Let's begin with the surface our binder covers: the exposed edge of a beta sheet and, beside it, a largely hydrophobic patch where the sheet meets two helices. It belongs to the osmotically inducible protein OsmY, a BON domain protein from Paraburkholderia.

Here is the target: MKWDEALLQKVEQSLRSDARIDARQIRVHVHSGVVTLTGTVPNALQKQSVEQVLRGIVDCRALVMELALEPASGYVKSDEMLAARIVAALSQVMHLPVDRVRVETERGCVTLTGWVDTEKQRHAVDMLVGRMEGVVGVSNRLAVCEPPAADVAAQIAQTLSERLQREIESISVDTHDGVVTLAGTVGSLDEKRAACFAASQVQGVRQVVDRLGVA

And here is our starting design, a 64-residue minibinder: SVRLTITFYKDGNISLTPEVHNASREAIIDALRTFYKVARLFATDEQKKQFDRLVEEMAEELLN

Backbone model:
């Protein structure tokens, strides 16, 4: 059909013209306005890029995407080798200590637990790991626990002196299966950050839930 | 689960209140470790001596 042939050429040209995509292992078939993609792409980001390119093609009746992830390298990668590469990347590129972030892999699915200092850092880790060869998906369970500012210990001591002129205050630490919930009232955002950071440094803590109010 | 609470009184005294529900010995130890690191931040130098004594007493009670 002339329509199917034109649509096929458009899809193939769009895939080959996008520098983000290795289209050499992608096969395109068009039948009655239905575009079917089969074959492989090297990683999850390229698969996403293919989806973005094809979403821009508005003159097809349907899109069927049957792309598998297959790394371009000749190496057969185990989950152990993938985990080791992720740990190395987190240490070298992100400057995250290896004892702060736990990496678990299963059939290319990566789970990250532990903590990072900022939400921006958490997002950067997600993007770094998600584009690595052999990664099918990322479950990012990292907590964000900002380290205390310089002189936070001195600020806490001063705030506590001012707080002791008050009636009664309490701080609760609730621990369940590596999840720590902090509740109560503190005198400043810096105190709140210090408590969260202190909890996150404890061995076995996977998550900190901050329910502290600032008075 | 284990909930450990520090209360600060106007006269400068403190008290510690444990609440333990279906917790193993290991879970109690983990909670004590976390509590010590977090709650001690809010104690004055004088209160830290009281805190350390009270935590030791609470740990002995919970683990024995």
């Amino acid at each position: 059909m002339k329509w199917d042939e034109a649509l096929l050429q458009k899809v193939e040209q769009s895939l080959r013209s996008d520098a983000r995509i290795d289209a050499r292992q992608i096969r395109v078939h068009v039948h009655s306005g239905v575009v079917t993609l089969t074959g492989t792409v090297p990683n999850a980001l390229q698969k996403q890029s293919v989806e973005q390119v094809l979403r821009g093609i508005v003159d097809c009746r349907a899109l069927v995407m049957e792309l598998a992830l297959e790394p371009a390298s000749g190496y057969v990668k185990s989950d152990e080798m993938l985990a080791a590469r992720i740990v190395a990347a987190l240490s070298q590129v992100m400057h995250l200590p290896v004892d702060r972030v736990r990496v678990e892999t299963e059939r290319g699915c990566v789970t990250l637990t532990g903590w990072v200092d900022t939400e921006k850092q958490r997002h950067a880790v997600d993007m770094l790991v998600g584009r690595m060869e052999g990664v099918v998906g990322v479950s990012n369970r990292l907590a964000v626990c900002e380290p205390p500012a310089a002189d936070v210990a001195a600020q806490i001591a001063q705030t506590l002196s001012e707080r002791l002129q008050r009636e009664i205050e309490s701080i609760s630490v609730d621990t369940h299966d590596g999840v720590v919930t902090l509740a109560g009232t503190v005198g400043s955002l810096d105190e709140k950050r210090a408590a969260c950071f202190a909890a996150s440094q404890v061995q076995g803590v996977r998550q900190v839930v901050d329910r502290l109010g600032v008075a | 689960s284990v909930r450990l609470t520090i209360t600060f009184y106007k006269d400068g005294n403190i008290s510690l209140t444990p609440e333990v529900h279906n917790a193993s010995r290991e879970a109690i130890i983990d909670a004590l470790r976390t509590f010590y690191k977090v709650a001690r931040l809010f104690a004055t130098d004088e209160q830290k001596k009281q805190f350390d004594r009270l935590v030791e007493e609470m740990a002995e009670e919970l683990l024995n």

Every structure and binding outcome you will meet is a computer prediction, not a measurement.

The binder's first strand pairs with the target's edge strand, from Glu169 to Thr175, while its first helix lies across the neighboring patch. All target residues we discuss are numbered above 150, and all mutations are in the binder. Each candidate is made from, and compared with, the best design so far, which I call the parent sequence.

## Candidate 1: Asp30 to Leu

We start on the first helix, where Asp30, which has no steady target contact, becomes Leu. Following this mutation, the complex shows improved predicted binding. The leucine rests against Gly204 and Val205 in a target loop, probably burying nonpolar surface that a short, charged side chain cannot use. Leu30 joins the parent sequence.

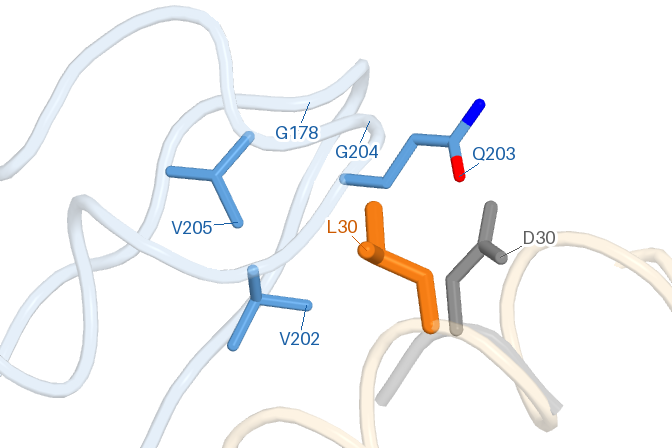
Asp30 to Leu near the target's Gly204 and Val205, with the old side chain gray, the new one orange and target residues blue. Only one of the repeated predictions is pictured each time, with dashes for its possible hydrogen bonds; a bond that most other predictions lack is treated as absent in the text.

## Candidate 2: Thr5 to Ile, Phe35 to Leu

Thr5, on the strand against Ser172, becomes Ile, and Phe35, on the helix against Val173, becomes Leu. The modelled interaction loses strength against the parent sequence, so neither mutation stays. Ile5 only grazes the target strand. Leu35 still reaches Val173, but the binder's Val38 no longer does. Looser packing may be the cost, and either mutation could cause it.

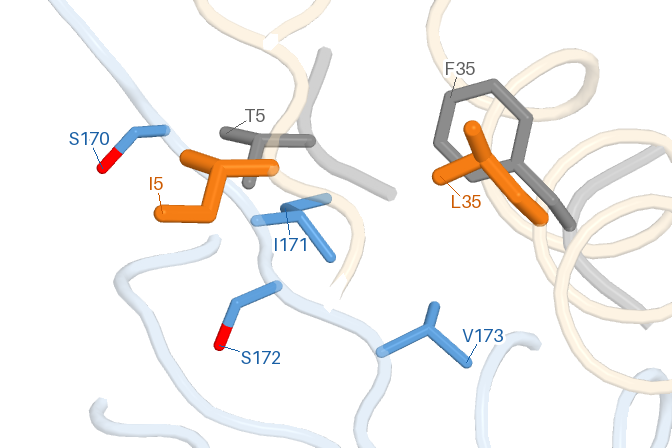
Thr5 to Ile and Phe35 to Leu beside the target's Ser172 and Val173.

## Candidate 3: Ile6 to Leu, Leu30 to Tyr

Ile6, which meets Ile171 through both backbone and side chain, becomes Leu. Leu30, against Gly204 and Val205, becomes Tyr. All told, this variant is predicted to bind more weakly, and we leave it behind.

Tyr30 actually reaches further, adding Thr175, Val202 and a hydrogen bond to the Val205 backbone. But Leu6 keeps only its backbone bond, and the binder's Thr34 shifts off Val173 and Ala199. Gains at the rim may not repay losses in the center.

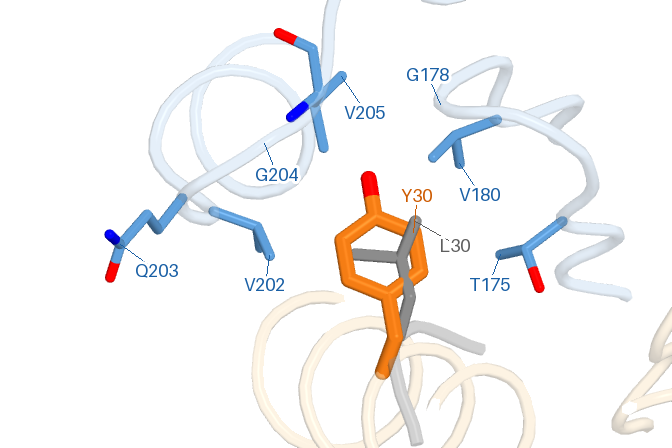
Leu30 to Tyr among the target's Thr175, Val202, Gly204 and Val205.

## Candidate 4: Ile6 to His, Phe42 to Asp

Now Ile6, the partner of Ile171, becomes His. Phe42, which sits late in the first helix against Ile171, Val186, Glu191 and Ala195, becomes Asp. Following these mutations, computed binding is severely impaired, and the parent sequence stands. The binder cannot be placed reliably, so we have no new contacts to read. Plausibly, polar groups are costly to bury here, especially a carboxylate near Glu191.

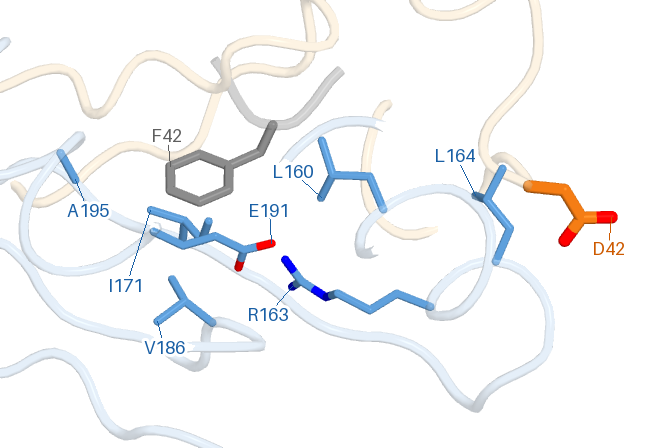
Phe42 to Asp, laid onto the parent's pose, near the target's Ile171, Val186 and Glu191.

## Candidate 5: Leu4 to Tyr, Thr5 to Tyr

Two strand neighbors become Tyr: Leu4, whose backbone bonds to Val173, and Thr5, which touches Ser172. The predicted interaction is far weaker than that of the parent sequence, and both mutations are dropped. No trustworthy arrangement of the complex emerges. Tyrosine generally suits strands, so the trouble may be bulk that disturbs the pairing or the binder's own fold.

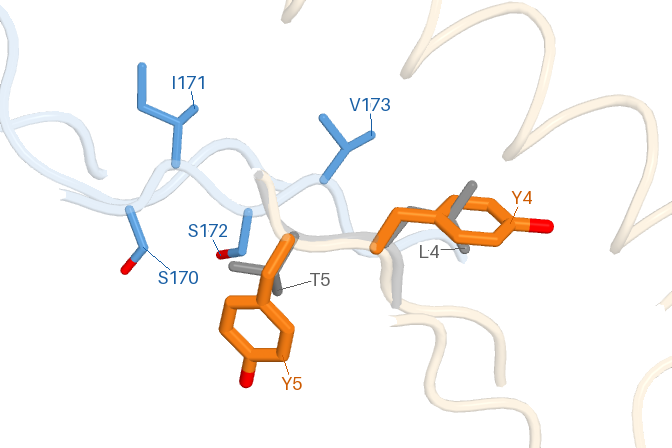
Leu4 to Tyr and Thr5 to Tyr along the target's Ser170 to Val173.

## Candidate 6: Arg3 to Lys

Arg3 lies on the strand across from Ser172 and Asp174, and here it becomes Lys. All told, the variant is expected to bind about as well as before, so the parent sequence keeps Arg3. Lysine touches the same residues and keeps a positive charge near Asp174, which probably explains the tie.

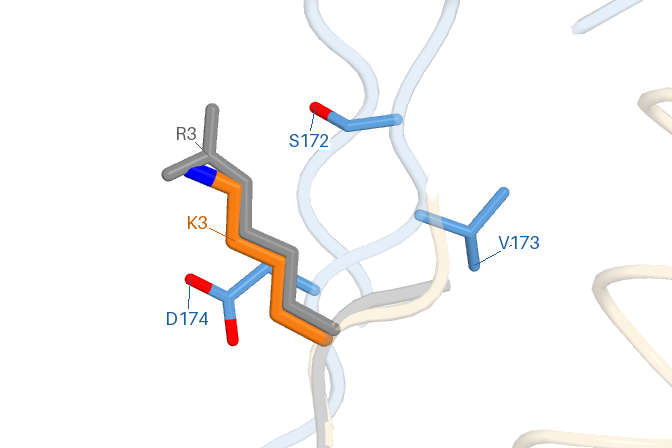
Arg3 to Lys opposite the target's Ser172 and Asp174.

## Candidate 7: Thr34 to Leu, Phe42 to Gly

On the helix, Thr34, nestled among Val173, Val180 and Ala199, becomes Leu. Phe42, against Ile171, Val186, Glu191 and Ala195, becomes Gly. With these mutations, the complex shows greatly impaired predicted binding, and we keep neither. The binder's position is now uncertain. Glycine presumably leaves a hole where the ring sat, and leucine may crowd a small site, but we cannot separate the effects.

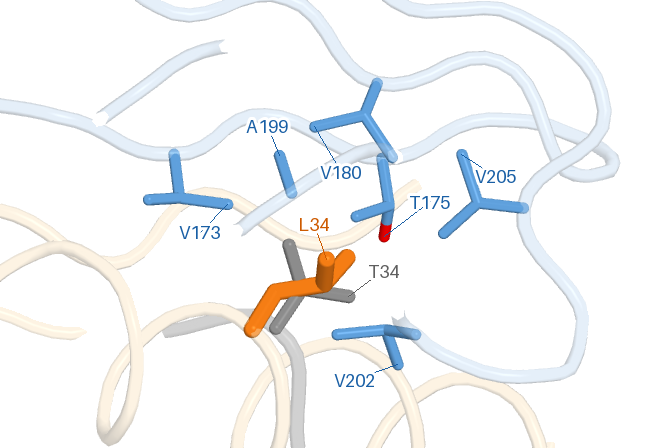
Thr34 to Leu among the target's Val173, Val180 and Ala199.

## Candidate 8: Tyr9 to Phe, Phe42 to Lys

Tyr9, at the strand's end against Ile168, becomes Phe, while Phe42, in its pocket by Ile171 and Val186, becomes Lys. The modelled interaction loses a great deal of strength, so the parent sequence is unchanged. There is no dependable structure to inspect. Lysine could in principle pair with Glu191, but burying its charge probably costs more, and the lost Tyr9 hydroxyl may also matter.

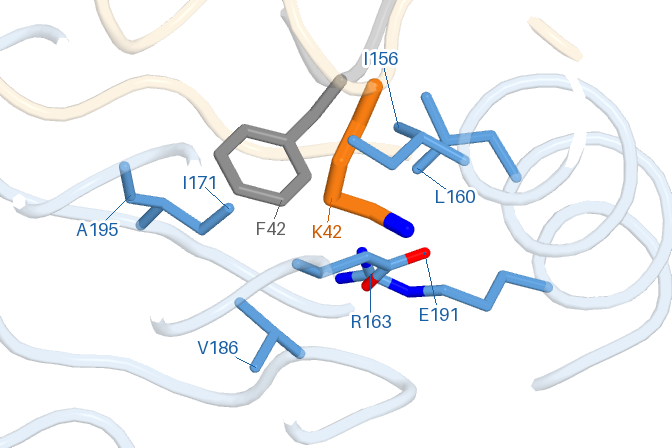
Phe42 to Lys, laid onto the parent's pose, near the target's Ile171, Val186 and Glu191.

## Candidate 9: Leu4 to Ser, Leu30 to Arg

Leu4, backbone-paired with Val173, becomes Ser, and Leu30, on Gly204 and Val205, becomes Arg. Taken together, the mutations give weaker predicted binding and are set aside. Ser4 keeps the backbone bond, but the one between the binder's Val2 and Thr175 goes, and Arg30 touches Gly204 without Val205. Lost hydrophobic contact or a less stable strand could each contribute.

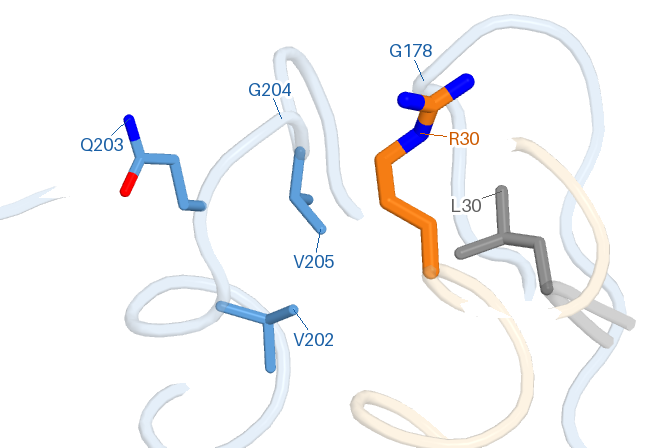
Leu30 to Arg beside the target's Gly204 and Val205.

## Candidate 10: Ala27 to Glu, Ala31 to Gly

Early in the first helix, Ala27, which just brushes Thr175, becomes Glu, and Ala31, which rests on Thr175, becomes Gly. Following these mutations, the complex shows improved computed binding, and both enter the parent sequence.

Glu27 hydrogen bonds to the backbone of Asp177, despite the like charge nearby. Gly31 hardly touches Thr175, but Leu30 now settles against it. The new bond may outweigh the repulsion, and glycine may let the helix sit closer, though neither mutation is tested alone.

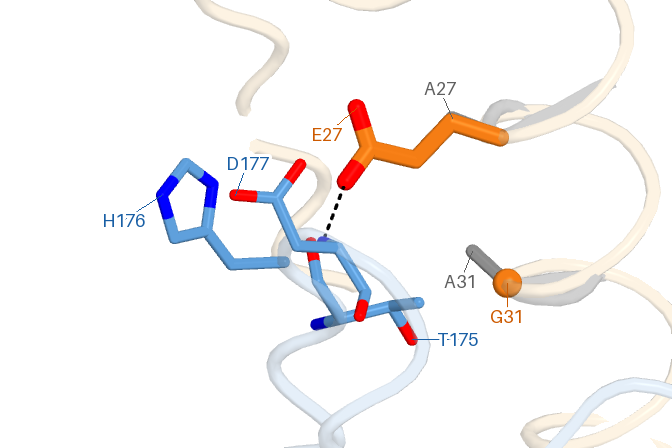
Ala27 to Glu and Ala31 to Gly near the target's Thr175 and Asp177, with the old binder laid onto the new pose.

## Candidate 11: Val38 to Tyr

Val38 points from the helix into a hollow lined by Val173, Leu182, Ala195, Ala198 and Ala199. It becomes Tyr. The predicted interaction weakens sharply against the parent sequence, so valine stays. No convincing bound position is found, most likely because the ring is too large for the hollow.

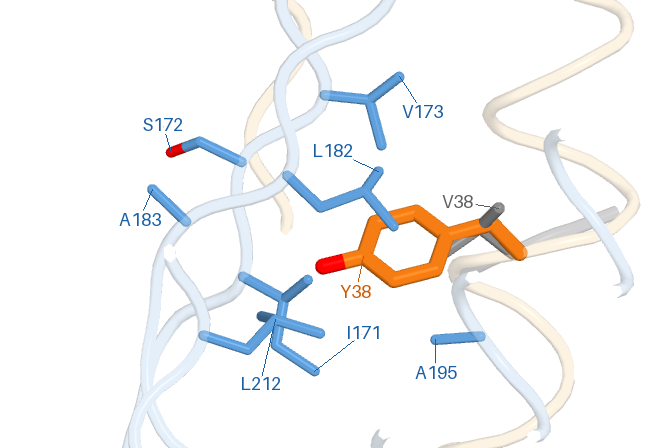
Val38 to Tyr, laid onto the parent's pose, among the target's Val173, Leu182 and Ala195.

## Candidate 12: Phe8 to His, Leu30 to Tyr

Phe8, whose backbone pairs with Glu169, becomes His, and Leu30, now against Thr175, Gly204 and Val205, becomes Tyr. All told, this variant is predicted to bind far more weakly, and it is discarded. Its contacts cannot be assigned with confidence. Candidate 3 stays docked with Tyr30, which casts suspicion on the more polar His8, but the sequences differ elsewhere too.

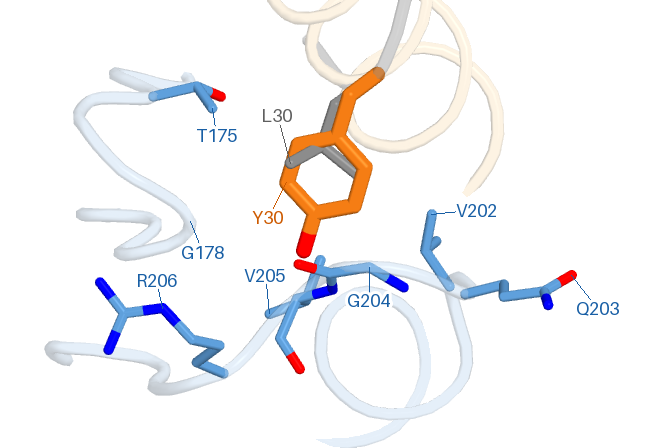
Leu30 to Tyr, laid onto the parent's pose, near the target's Thr175, Gly204 and Val205.

## Candidate 13: Val38 to Thr

We return to Val38, in its hollow between the target's sheet and helix, which this time becomes Thr. After the mutation, modelled binding is impaired, and valine is retained. Threonine still touches Ala198 and Ala199 but lets go of Val173, Leu182 and Ala195. It is nearly valine's shape, so the likely problem is a hydroxyl in nonpolar surroundings.

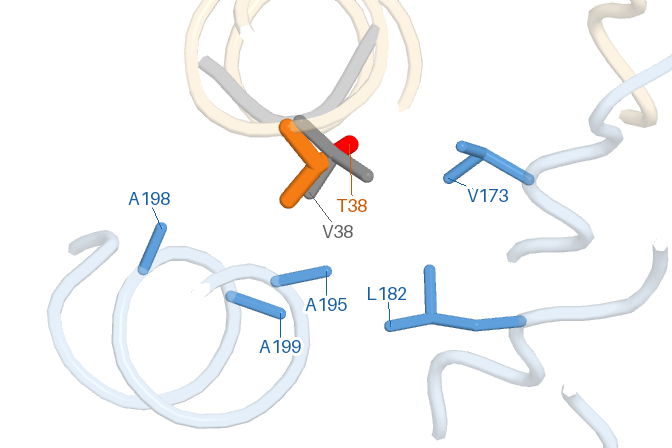
Val38 to Thr near the target's Val173, Leu182, Ala198 and Ala199, with the old binder laid onto the new pose.

## Candidate 14: Ala59 to Val

Ala59, on the second helix and without lasting target contact, becomes Val. The computed interaction keeps roughly the strength of the parent sequence, and the mutation is not carried forward. Valine doesn't engage the target either, so this position seems too remote to matter much.

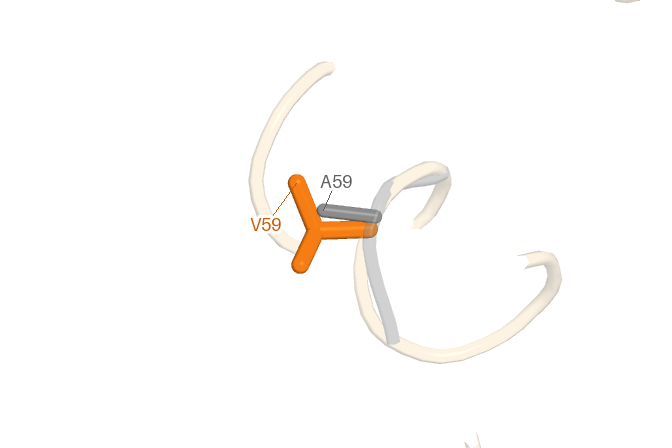
Ala59 to Val, with the old binder laid onto the new pose and no target residue close enough to draw.

## Candidate 15: Leu4 to Ile, Phe42 to Met

Leu4, paired with Val173, becomes Ile, and Phe42, against Ile171, Val186, Glu191 and Ala195, becomes Met. Overall, the variant is expected to bind far more weakly, and the parent sequence holds. Ile4 preserves the backbone bond. Met42 reaches Ile171 and Val186 but loses Glu191 and Ala195 on the target helix. This suggests that the pocket needs the ring's breadth as well as hydrophobicity, although Ile4 may share the blame.

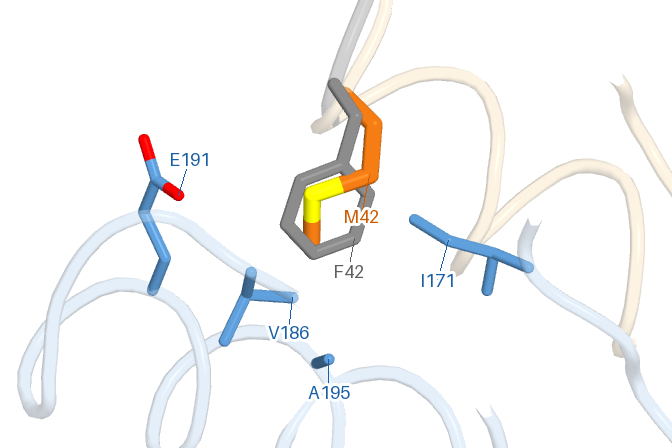
Phe42 to Met near the target's Ile171, Val186, Glu191 and Ala195, with the old binder laid onto the new pose.

## Candidate 16: Ser1 to Gly, Arg3 to Lys

Ser1, against His176, becomes Gly, and Arg3, which forms a salt bridge with Asp174 in this parent, becomes Lys. Following these mutations, the complex shows improved predicted binding, and both are kept. Gly1 only skims Thr175 and His176, while Lys3 lies against Ser172 and Asp174 without the salt bridge. These contacts don't readily explain the gain. Lys3 alone makes little difference in an earlier parent, so Gly1 or the combination may be responsible.

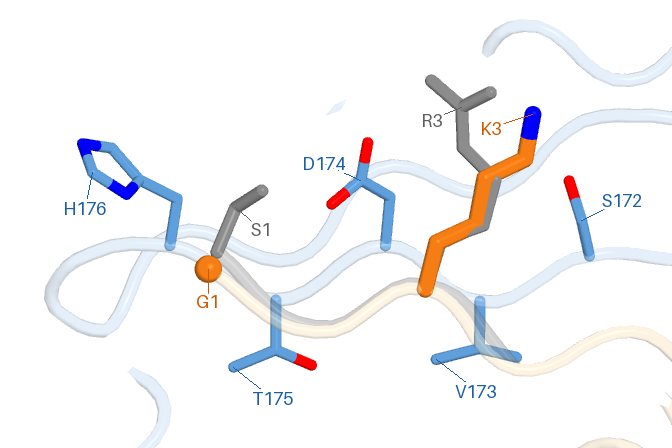
Ser1 to Gly and Arg3 to Lys near the target's Ser172, Asp174 and His176, with the old binder laid onto the new pose.

## What this surface asks for

Candidate 16 is our best design, with far better predicted binding than the start and a confidently modelled interface. It carries Ser1 to Gly, Arg3 to Lys, Ala27 to Glu, Asp30 to Leu and Ala31 to Gly.

Here is its sequence: GVKLTITFYKDGNISLTPEVHNASREEIILGLRTFYKVARLFATDEQKKQFDRLVEEMAEELLN

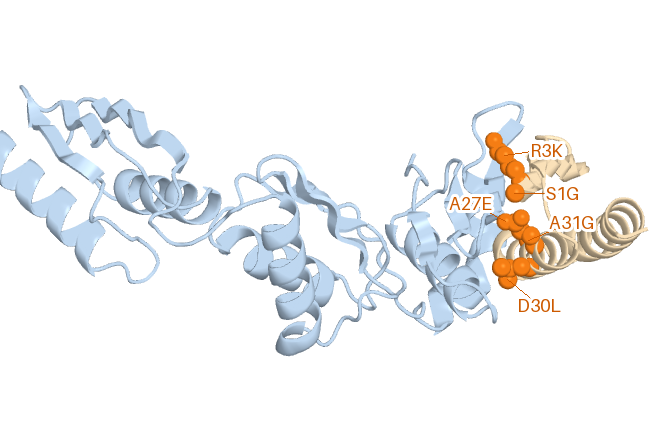
The final complex, with the target pale blue, the binder pale orange and the side chains that differ from the start as orange spheres.

So what should you take home? The predictions favor a binder strand whose backbone pairs with the target's edge through positions 2, 4, 6 and 8. Along it, they favor Ile6 against Ile171, Phe8 against Leu160, Thr5 by Ser172 and a positive side chain at position 3 near Asp174.

On the helix, they favor side chains sized to their sites: compact Thr34, small nonpolar Val38 and broad aromatic Phe42. Every candidate that replaces that ring fares far worse, though always with a second mutation aboard. At the rim, they favor Leu30 on the loop around Gly204, and Glu27, together with Gly31, reaching the Asp177 backbone.

What they disfavor is extra bulk or polarity at position 38, a charged, tiny or flexible replacement for Phe42, paired tyrosines at positions 4 and 5, and rim contacts gained at the expense of the hydrophobic center.